# Mutations in a nanobody designed against an Actinomycetes transcriptional regulator

Target, a transcriptional regulator from Actinomycetes (possibly a single domain): MIADDKGAVPRGYRFADHVPYDTPDDLSELQGPTSGIVRVGPHIDTSQDPTYDLADASDLIALYSAVVRAGSADDHRRLLDRATLERLWPDLVLPHRCRETWTAHFPRLRTLGLRALSV

Starting nanobody, numbered sequentially along the chain: QVQLVESGGGLVQAGGSLRLSCAASGRSVSRSAMGWFRQAPGKEREIVGAIRSSGGSTYYADSVRGRVTISRDYAQNTVYLQMNSLKPEDTAVYYCAAARGIRDLRDFRPETVQYWGQGTQVTVSS

This is the structural model for those sequences.
Amino acid sequence: MIADDKGAVPRGYRFADHVPYDTPDDLSELQGPTSGIVRVGPHIDTSQDPTYDLADASDLIALYSAVVRAGSADDHRRLLDRATLERLWPDLVLPHRCRETWTAHFPRLRTLGLRALSV
Amino acid sequence: QVQLVESGGGLVQAGGSLRLSCAASGRSVSRSAMGWFRQAPGKEREIVGAIRSSGGSTYYADSVRGRVTISRDYAQNTVYLQMNSLKPEDTAVYYCAAARGIRDLRDFRPETVQYWGQGTQVTVSS
Repeated sequence: MIADDKGAVPRGYRFADHVPYDTPDDLSELQGPTSGIVRVGPHIDTSQDPTYDLADASDLIALYSAVVRAGSADDHRRLLDRATLERLWPDLVLPHRCRETWTAHFPRLRTLGLRALSV
Repeated sequence: QVQLVESGGGLVQAGGSLRLSCAASGRSVSRSAMGWFRQAPGKEREIVGAIRSSGGSTYYADSVRGRVTISRDYAQNTVYLQMNSLKPEDTAVYYCAAARGIRDLRDFRPETVQYWGQGTQVTVSS
């Protein structure tokens, strides 16, 4: 993309060329917690109790799904652990475009998704 | 683990009313947004409406707005879909659904639903 020097969005301009899903730059950046209770902000979960118990398999899948789908790169770095993400990847509940965005950026996740539930 | 059990489906004449119920159980039910989807033969599963985990806020698809009401009994973890002025076009299998991590009820979609009920058939005769 050509770098723009304009500084302001023109009237009528749409952000149609912006990617709707953020990702970290590299999965090695993902060094988030692997135990305990995690709380997320309202940009990820608007419930009155947006907490997730990392020891609960259902909560863990729900947290990772929500953070991948709605989190910024900073959220990804702060909340996700790489090994955990790779293990859960096939089970995450993600819109098709979200899953494609991540697997295009991280081919290892595509490989992990293809092997899921081969039984 | 969340379990969803639907009831209340059946055959009804056009113009009639029907109430669907979804009994929910499981550890995370109180933190889940819940709602109803439907799927007619040959069509994709579409939202009917959804309700937040707390606060009572609801969302309804345009195709049913004004004719349906979603309510939730938070103490009994049961979600209801009251359908009035039913039309033959409302004929479908209706599914109860639940999901966590929903920032906006418009994001409550088949691709973000974590738990589905078995479905209950609603048939509206002309």

All structures and effects on binding described here were computed, not measured.

## Arg52Ala + Arg103Lys

The Arg52Ala + Arg103Lys mutant was predicted to bind about as well as the template, meaning the best design so far, which was therefore kept. In CDR2, alanine gave up the hydrogen bonds and packing of Arg52 with target Thr46. In CDR3, lysine still lay against target His43 but exchanged Ala70 for Ile44. The Arg52 contacts appeared dispensable, unless the two mutations offset each other.

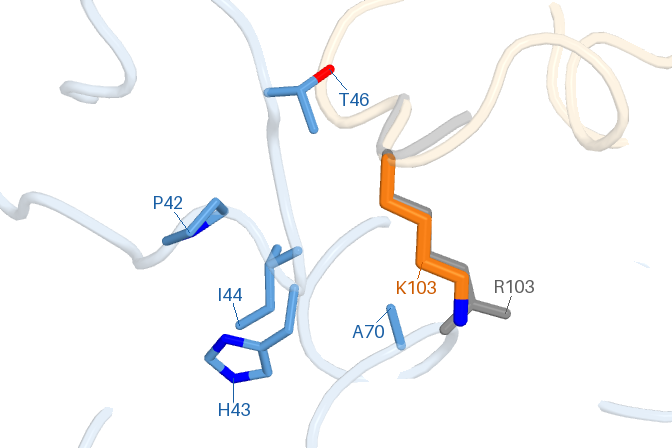
Arg103Lys near target His43, Ile44 and Ala70, with the old side chain in gray, the new one in orange and target residues in blue. Dashes in these pictures mark polar contacts in a single prediction; some don't hold up in repeat predictions, and the text doesn't count them.

## Glu111Phe

In the modelled complex, Glu111Phe reduced affinity, and it was discarded. Both side chains at this CDR3 position rested on target Pro95, but binder Gln114 lost contact with target Val93. Although aromatic rings often stack well on proline, the added bulk may have disturbed the neighbouring packing.

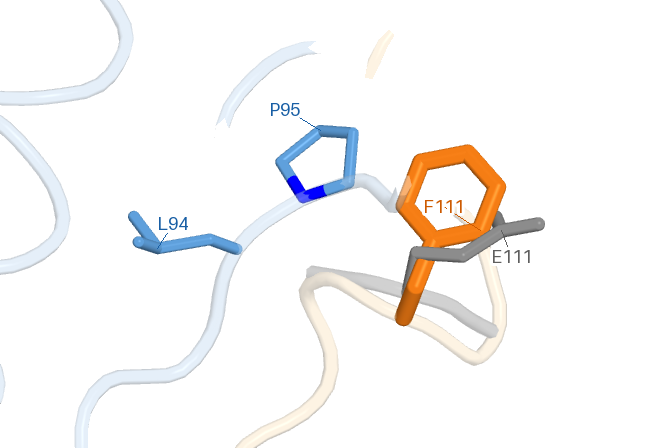
Glu111Phe beside target Leu94 and Pro95.

## Arg100Met + Gln114Asn

Arg100Met + Gln114Asn was set aside with a large predicted loss of affinity and no reliable binding mode. In the template's CDR3, Arg100 formed a salt bridge with target Asp59, hydrogen-bonded to the Thr51 backbone and packed against Tyr52 and Ala62, while Gln114 touched target Ala62 and Val93. Methionine cannot replace arginine's charge or hydrogen bonding, a plausible cause, though the shorter asparagine may also have contributed.

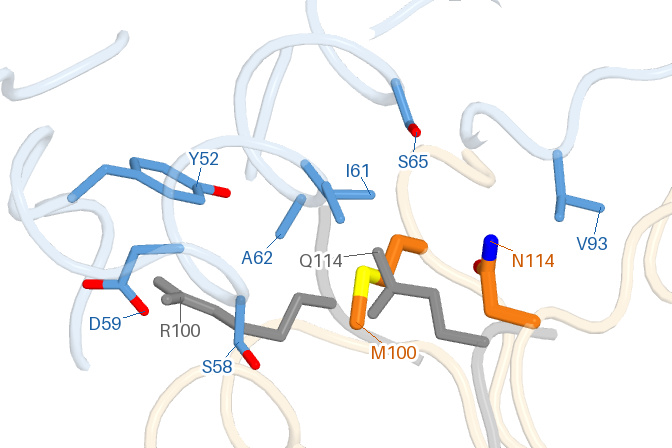
Arg100Met + Gln114Asn with target Tyr52, Asp59, Ala62 and Val93.

## Arg103Ser

The Arg103Ser mutant was expected to bind more tightly and became the template. Where arginine had lain against target His43 and Ala70, serine contacted His43 and Ile44 and hydrogen-bonded to the Pro42 backbone. Binder Arg106 and Arg109 gained contacts with target Phe15 and Ala16, respectively, although binder Tyr115 lost its hydrogen bond to target Ser58. The smaller residue probably let CDR3 settle more fully onto the target.

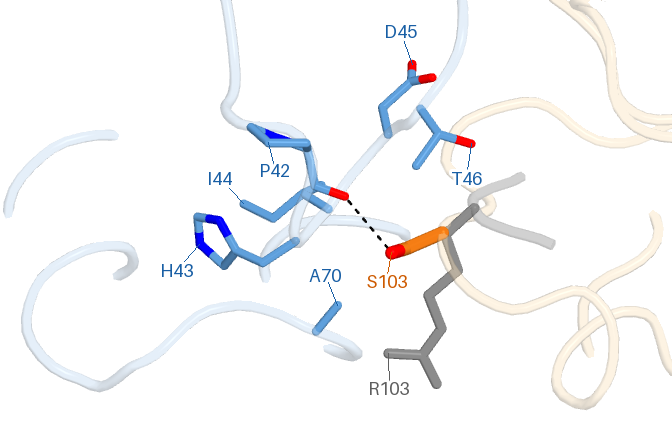
Arg103Ser with target Pro42, His43, Ile44 and Ala70.

## Gly101Glu + Arg106Lys

Gly101Glu + Arg106Lys sharply lowered the computed affinity, leaving no dependable pose, and was rejected. In CDR3, the Gly101 backbone had hydrogen-bonded to target Tyr52 and Arg69, and Arg106 had packed against target Phe15. A glutamate might not fit where the backbone approaches so closely, but its effect was not separated from that of the lysine.

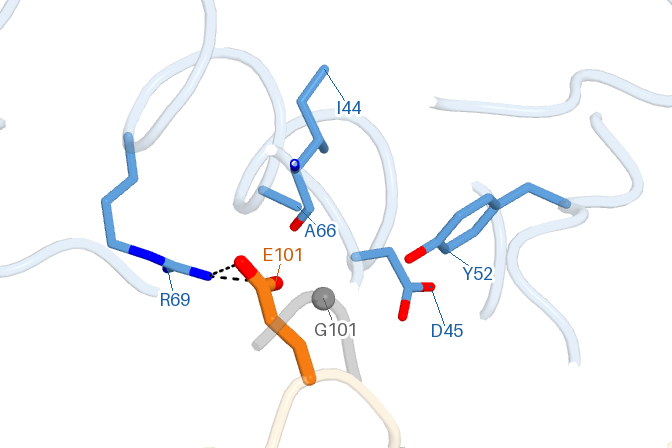
Gly101Glu among target Asp45, Tyr52, Ala66 and Arg69.

## Ser54Asn

For Ser54Asn, the prediction was no real difference in binding, and the template stood. Serine and asparagine both lay against target Gln48, suggesting that this CDR2 position accepted either small polar residue.

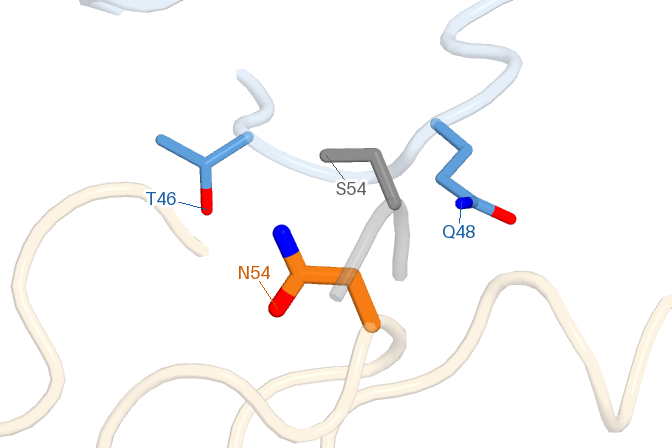
Ser54Asn near target Thr46 and Gln48.

## Asp107Asn

The Asp107Asn mutant was predicted to bind far more weakly and was dropped. Asp107, in CDR3, had made no persistent target contact, whereas asparagine touched target Phe15. Binder Ser103 shifted its hydrogen bond from the backbone of target Pro42 to that of His43, binder Asp104 met target Phe15, and binder Tyr115 regained target Ser58. These contacts did not explain so large a loss. The missing negative charge may have mattered near target Arg69.

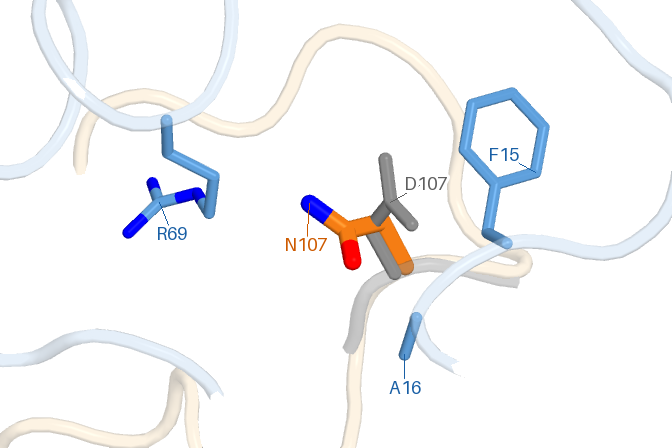
Asp107Asn with target Phe15, Ala16 and Arg69.

## Ser103Val

Ser103Val was an affinity-reducing mutation in the modelled complex and was not retained. Valine packed against target Ile44 and Thr46, giving up serine's contacts with Pro42 and His43. Backbone hydrogen bonds from binder Gly101 to target Tyr52 and from binder Ile102 to target Thr46 disappeared, as did the contact of binder Arg109 with target Ala16. New interactions, including a salt bridge between binder Arg100 and target Asp45, did not compensate. The branched side chain probably displaced the loop.

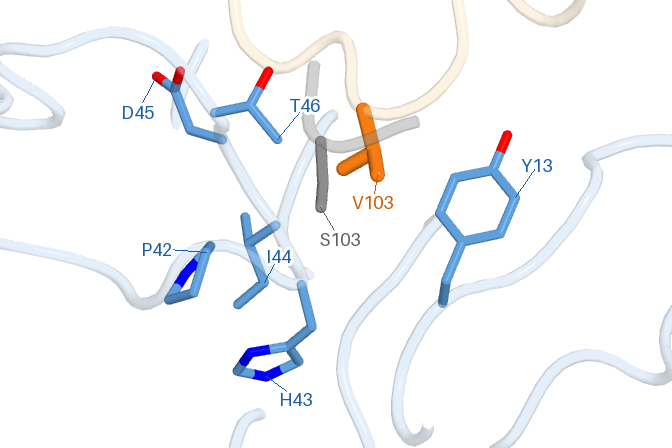
Ser103Val with target Pro42, His43, Ile44 and Thr46.

## Ser103Ala + Pro110Ala

Ser103Ala + Pro110Ala brought a predicted gain in affinity and was carried forward as the template. Alanine 103 kept the packing against target His43 and Ile44 without serine's hydrogen bond to Pro42. Position 110, also in CDR3, made no lasting target contact before or after. Binder Glu111 gained a hydrogen bond to the target His96 backbone, and binder Tyr115 recovered its bond to target Ser58. Removing the proline may have relaxed the loop, but neither mutation could be credited alone.

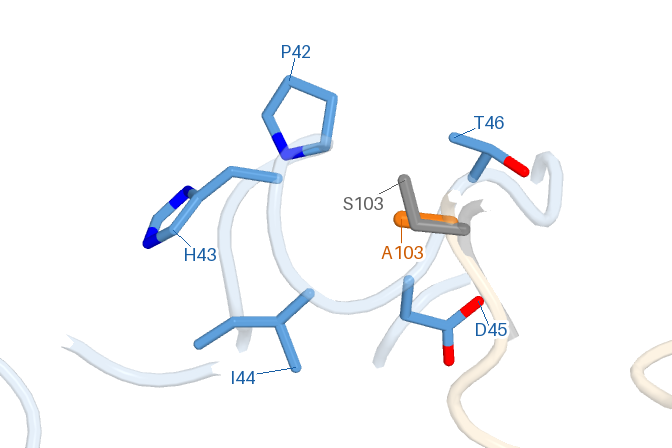
Ser103Ala beside target Pro42, His43 and Ile44.

## Gly101Arg + Thr112Asp

The Gly101Arg + Thr112Asp mutant was expected to bind much less well, had no well-defined placement and was discarded. The template's Gly101 backbone had bonded to target Arg69, and Thr112, further along CDR3, had packed against target Arg69 and Pro95. Arginine could have brought crowding and like charge near target Arg69, while aspartate lacked threonine's methyl group for packing.

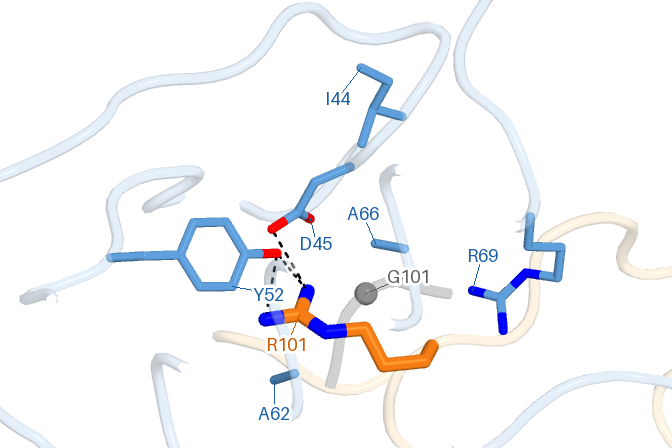
Gly101Arg among target Asp45, Tyr52, Ala66 and Arg69.

## Ser28Thr

Ser28Thr was affinity-neutral in the model, so the template was unchanged. This CDR1 serine only grazed target Asp59, and threonine made no regular contact, consistent with a peripheral position.

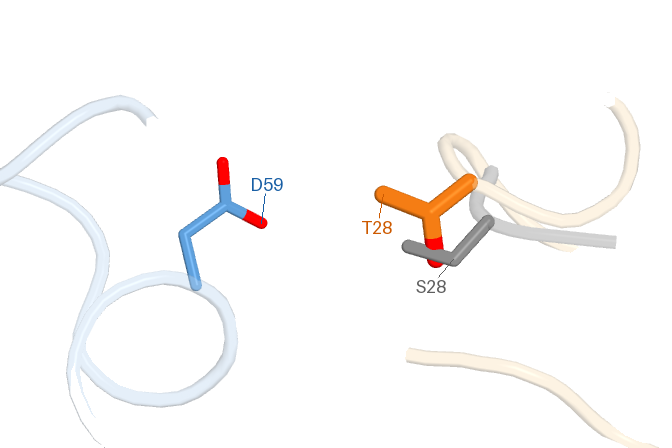
Ser28Thr near target Asp59.

## Arg31Leu

Arg31Leu was rejected with a steep predicted fall in affinity. Arg31, in CDR1, had packed against target Asp49 and formed a salt bridge with it. With leucine, the nanobody adopted a different pose in which this residue merely brushed target Ser58. The charge pairing, which leucine cannot supply, probably helped to orient the binder.

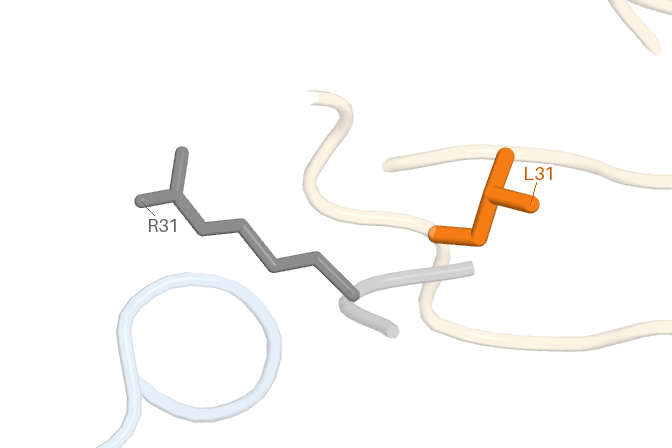
Arg31Leu, with the old binder laid onto the new pose and no target residue near enough to draw.

## Gly101Thr + Thr112Ser

The Gly101Thr + Thr112Ser mutant was predicted to bind far less tightly, yielded no trustworthy complex and was dropped. It added a branched side chain where the binder backbone met target Arg69 and removed a methyl group from the residue packed against target Arg69 and Pro95. Because threonine to serine is conservative, loss of the glycine seemed the likelier cause, though this was not isolated.

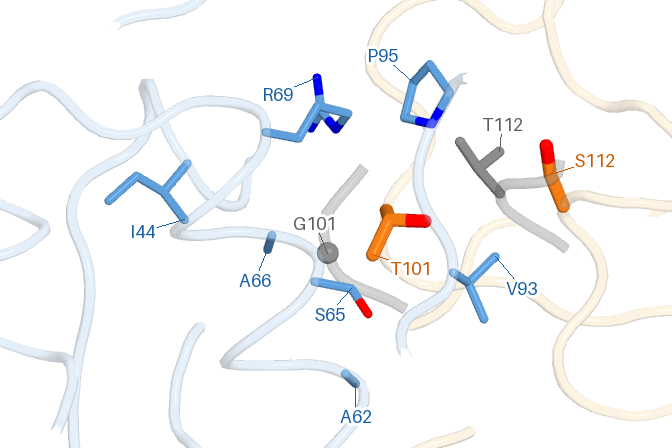
Gly101Thr + Thr112Ser with target Ala66, Arg69, Val93 and Pro95.

## Arg52Tyr + Gly101Phe

Arg52Tyr + Gly101Phe greatly reduced the modelled affinity, gave no credible pose and was not kept. Arg52 had hydrogen-bonded to target Thr46, and the Gly101 backbone to target Arg69. The earlier tolerance of alanine at 52 pointed towards crowding at 101, although tyrosine could have introduced a clash of its own.

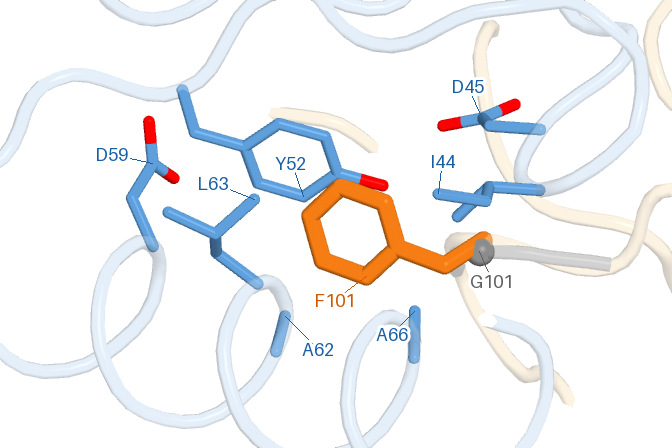
Gly101Phe laid onto the earlier design's pose, among target Tyr52, Ala62, Leu63 and Ala66.

## Ile102Arg + Asp107Gly

For Ile102Arg + Asp107Gly, the prediction was a severe loss of affinity with no settled binding mode, and the template stood. Ile102, in CDR3, had used its backbone to hydrogen-bond with target Thr46, and in this template Asp107 formed a salt bridge with target Arg69. Glycine removed that charge, as asparagine had earlier, while arginine may have disturbed the backbone pairing. Their contributions could not be separated.

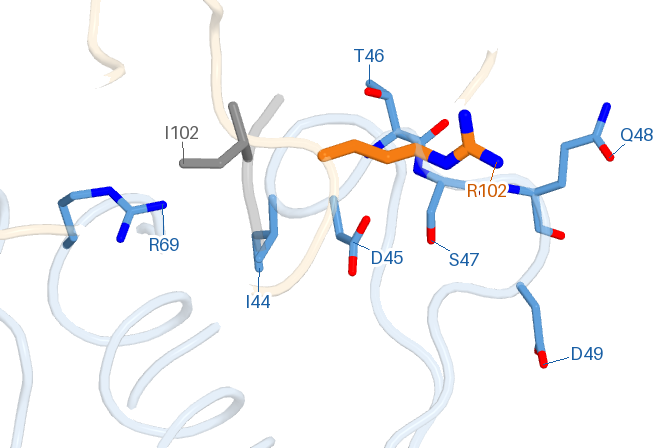
Ile102Arg laid onto the earlier design's pose, near target Asp45, Thr46 and Arg69.

## Gln114Ile

The Gln114Ile mutant was expected to bind more weakly and was discarded. Glutamine had rested on target Val93, whereas isoleucine touched Ala62, and the salt bridge between binder Asp107 and target Arg69 was lost. Despite these hydrophobic neighbours, the longer, flexible glutamine appeared to fit better.

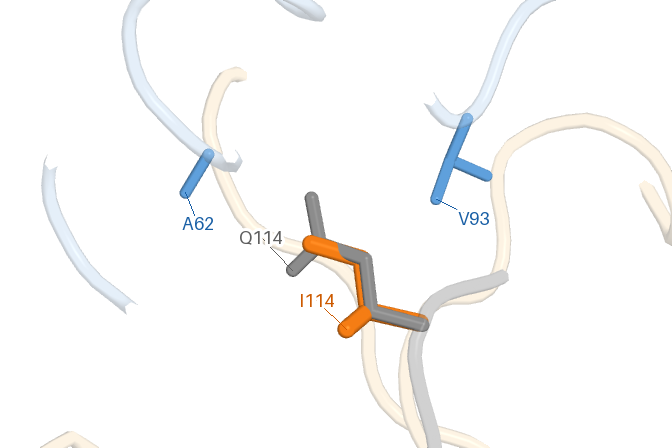
Gln114Ile with target Ala62 and Val93.

## Ala103Arg

Ala103Arg, which restored the starting residue, lowered the computed affinity and was not adopted. Arginine again contacted target His43 and Ala70 instead of His43 and Ile44. Binder Arg106, Asp107 and Arg109 lost their respective contacts with target Phe15, Arg69 and Ala16. This supported the inference that a small residue at 103 let the rest of CDR3 engage.

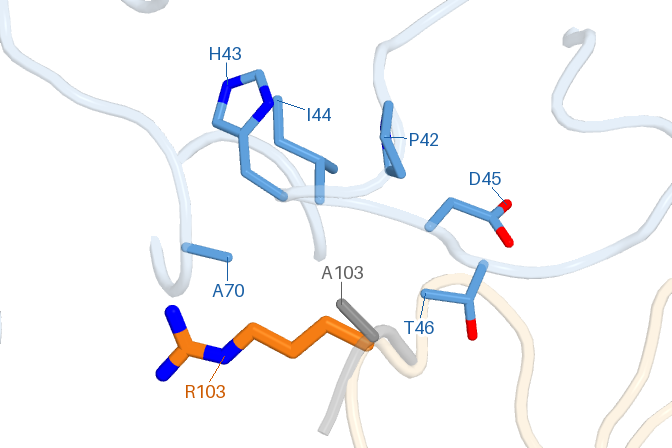
Ala103Arg with target His43, Ile44 and Ala70.

## Asp104Asn

Asp104Asn made no appreciable difference to predicted affinity, and the template was retained. This CDR3 aspartate had only skimmed target Phe15, and asparagine had no stable contact. Binder Arg52 gained packing against target Thr46, while binder Arg106 and Arg109 left target Phe15 and Ala16, suggesting that those two contacts were not essential.

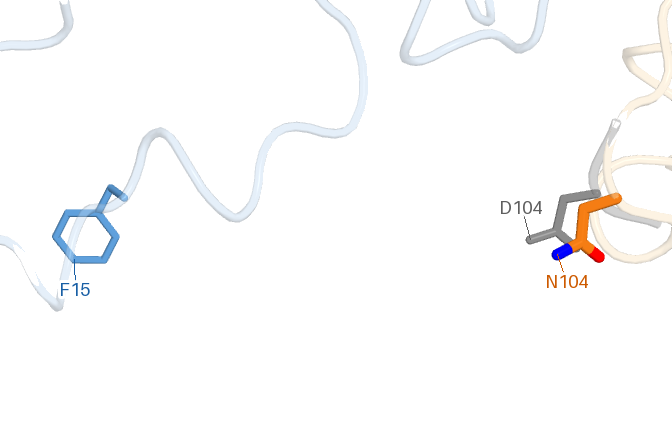
Asp104Asn near target Phe15.

## The best design and the preferences of the target

The best design was the Ser103Ala + Pro110Ala mutant, which differed from the starting nanobody by Arg103Ala + Pro110Ala. It was predicted to bind far better than the start, through a confidently modelled interface.

Final sequence: QVQLVESGGGLVQAGGSLRLSCAASGRSVSRSAMGWFRQAPGKEREIVGAIRSSGGSTYYADSVRGRVTISRDYAQNTVYLQMNSLKPEDTAVYYCAAARGIADLRDFRAETVQYWGQGTQVTVSS

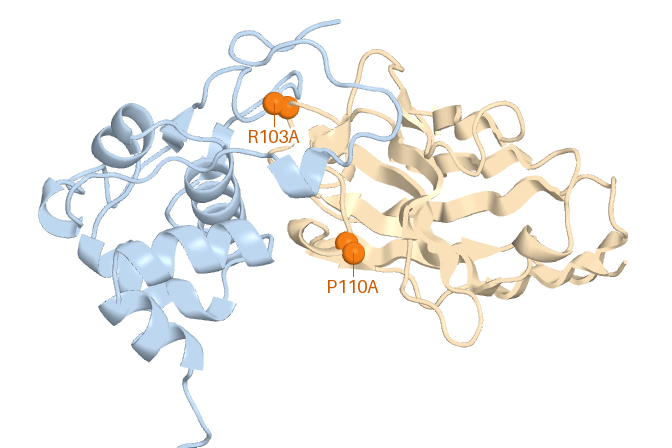
The whole final complex, with the target in pale blue, the binder in pale orange and the side chains that differ from the start as orange spheres.

The predictions favored an interface carried mainly by CDR3, with positive charges facing the target's aspartates: binder Arg31 at Asp49, Arg100 at Asp59, and the untested Arg27 at Asp56 and Asp59. In return, binder Asp107 supplied a negative charge to target Arg69. Single mutations supported the importance of Arg31 and Asp107, whereas Arg100 was changed only in a pair.

They also favored a close approach of the CDR3 backbone, with Gly101 bonded to target Arg69, Ile102 bonded to target Thr46, and alanine or serine at 103 against target His43 and Ile44. Every design lacking Gly101 fared far worse, although each carried a second mutation. Around target Val93 and Pro95, binder Glu111, Thr112 and Gln114 were best kept, while binder positions 28, 54 and 104 tolerated conservative changes. On these predictions, a binder should avoid a side chain at 101, valine or arginine at 103, phenylalanine at 111, isoleucine at 114, and loss of charge at 31, 107 and probably 100.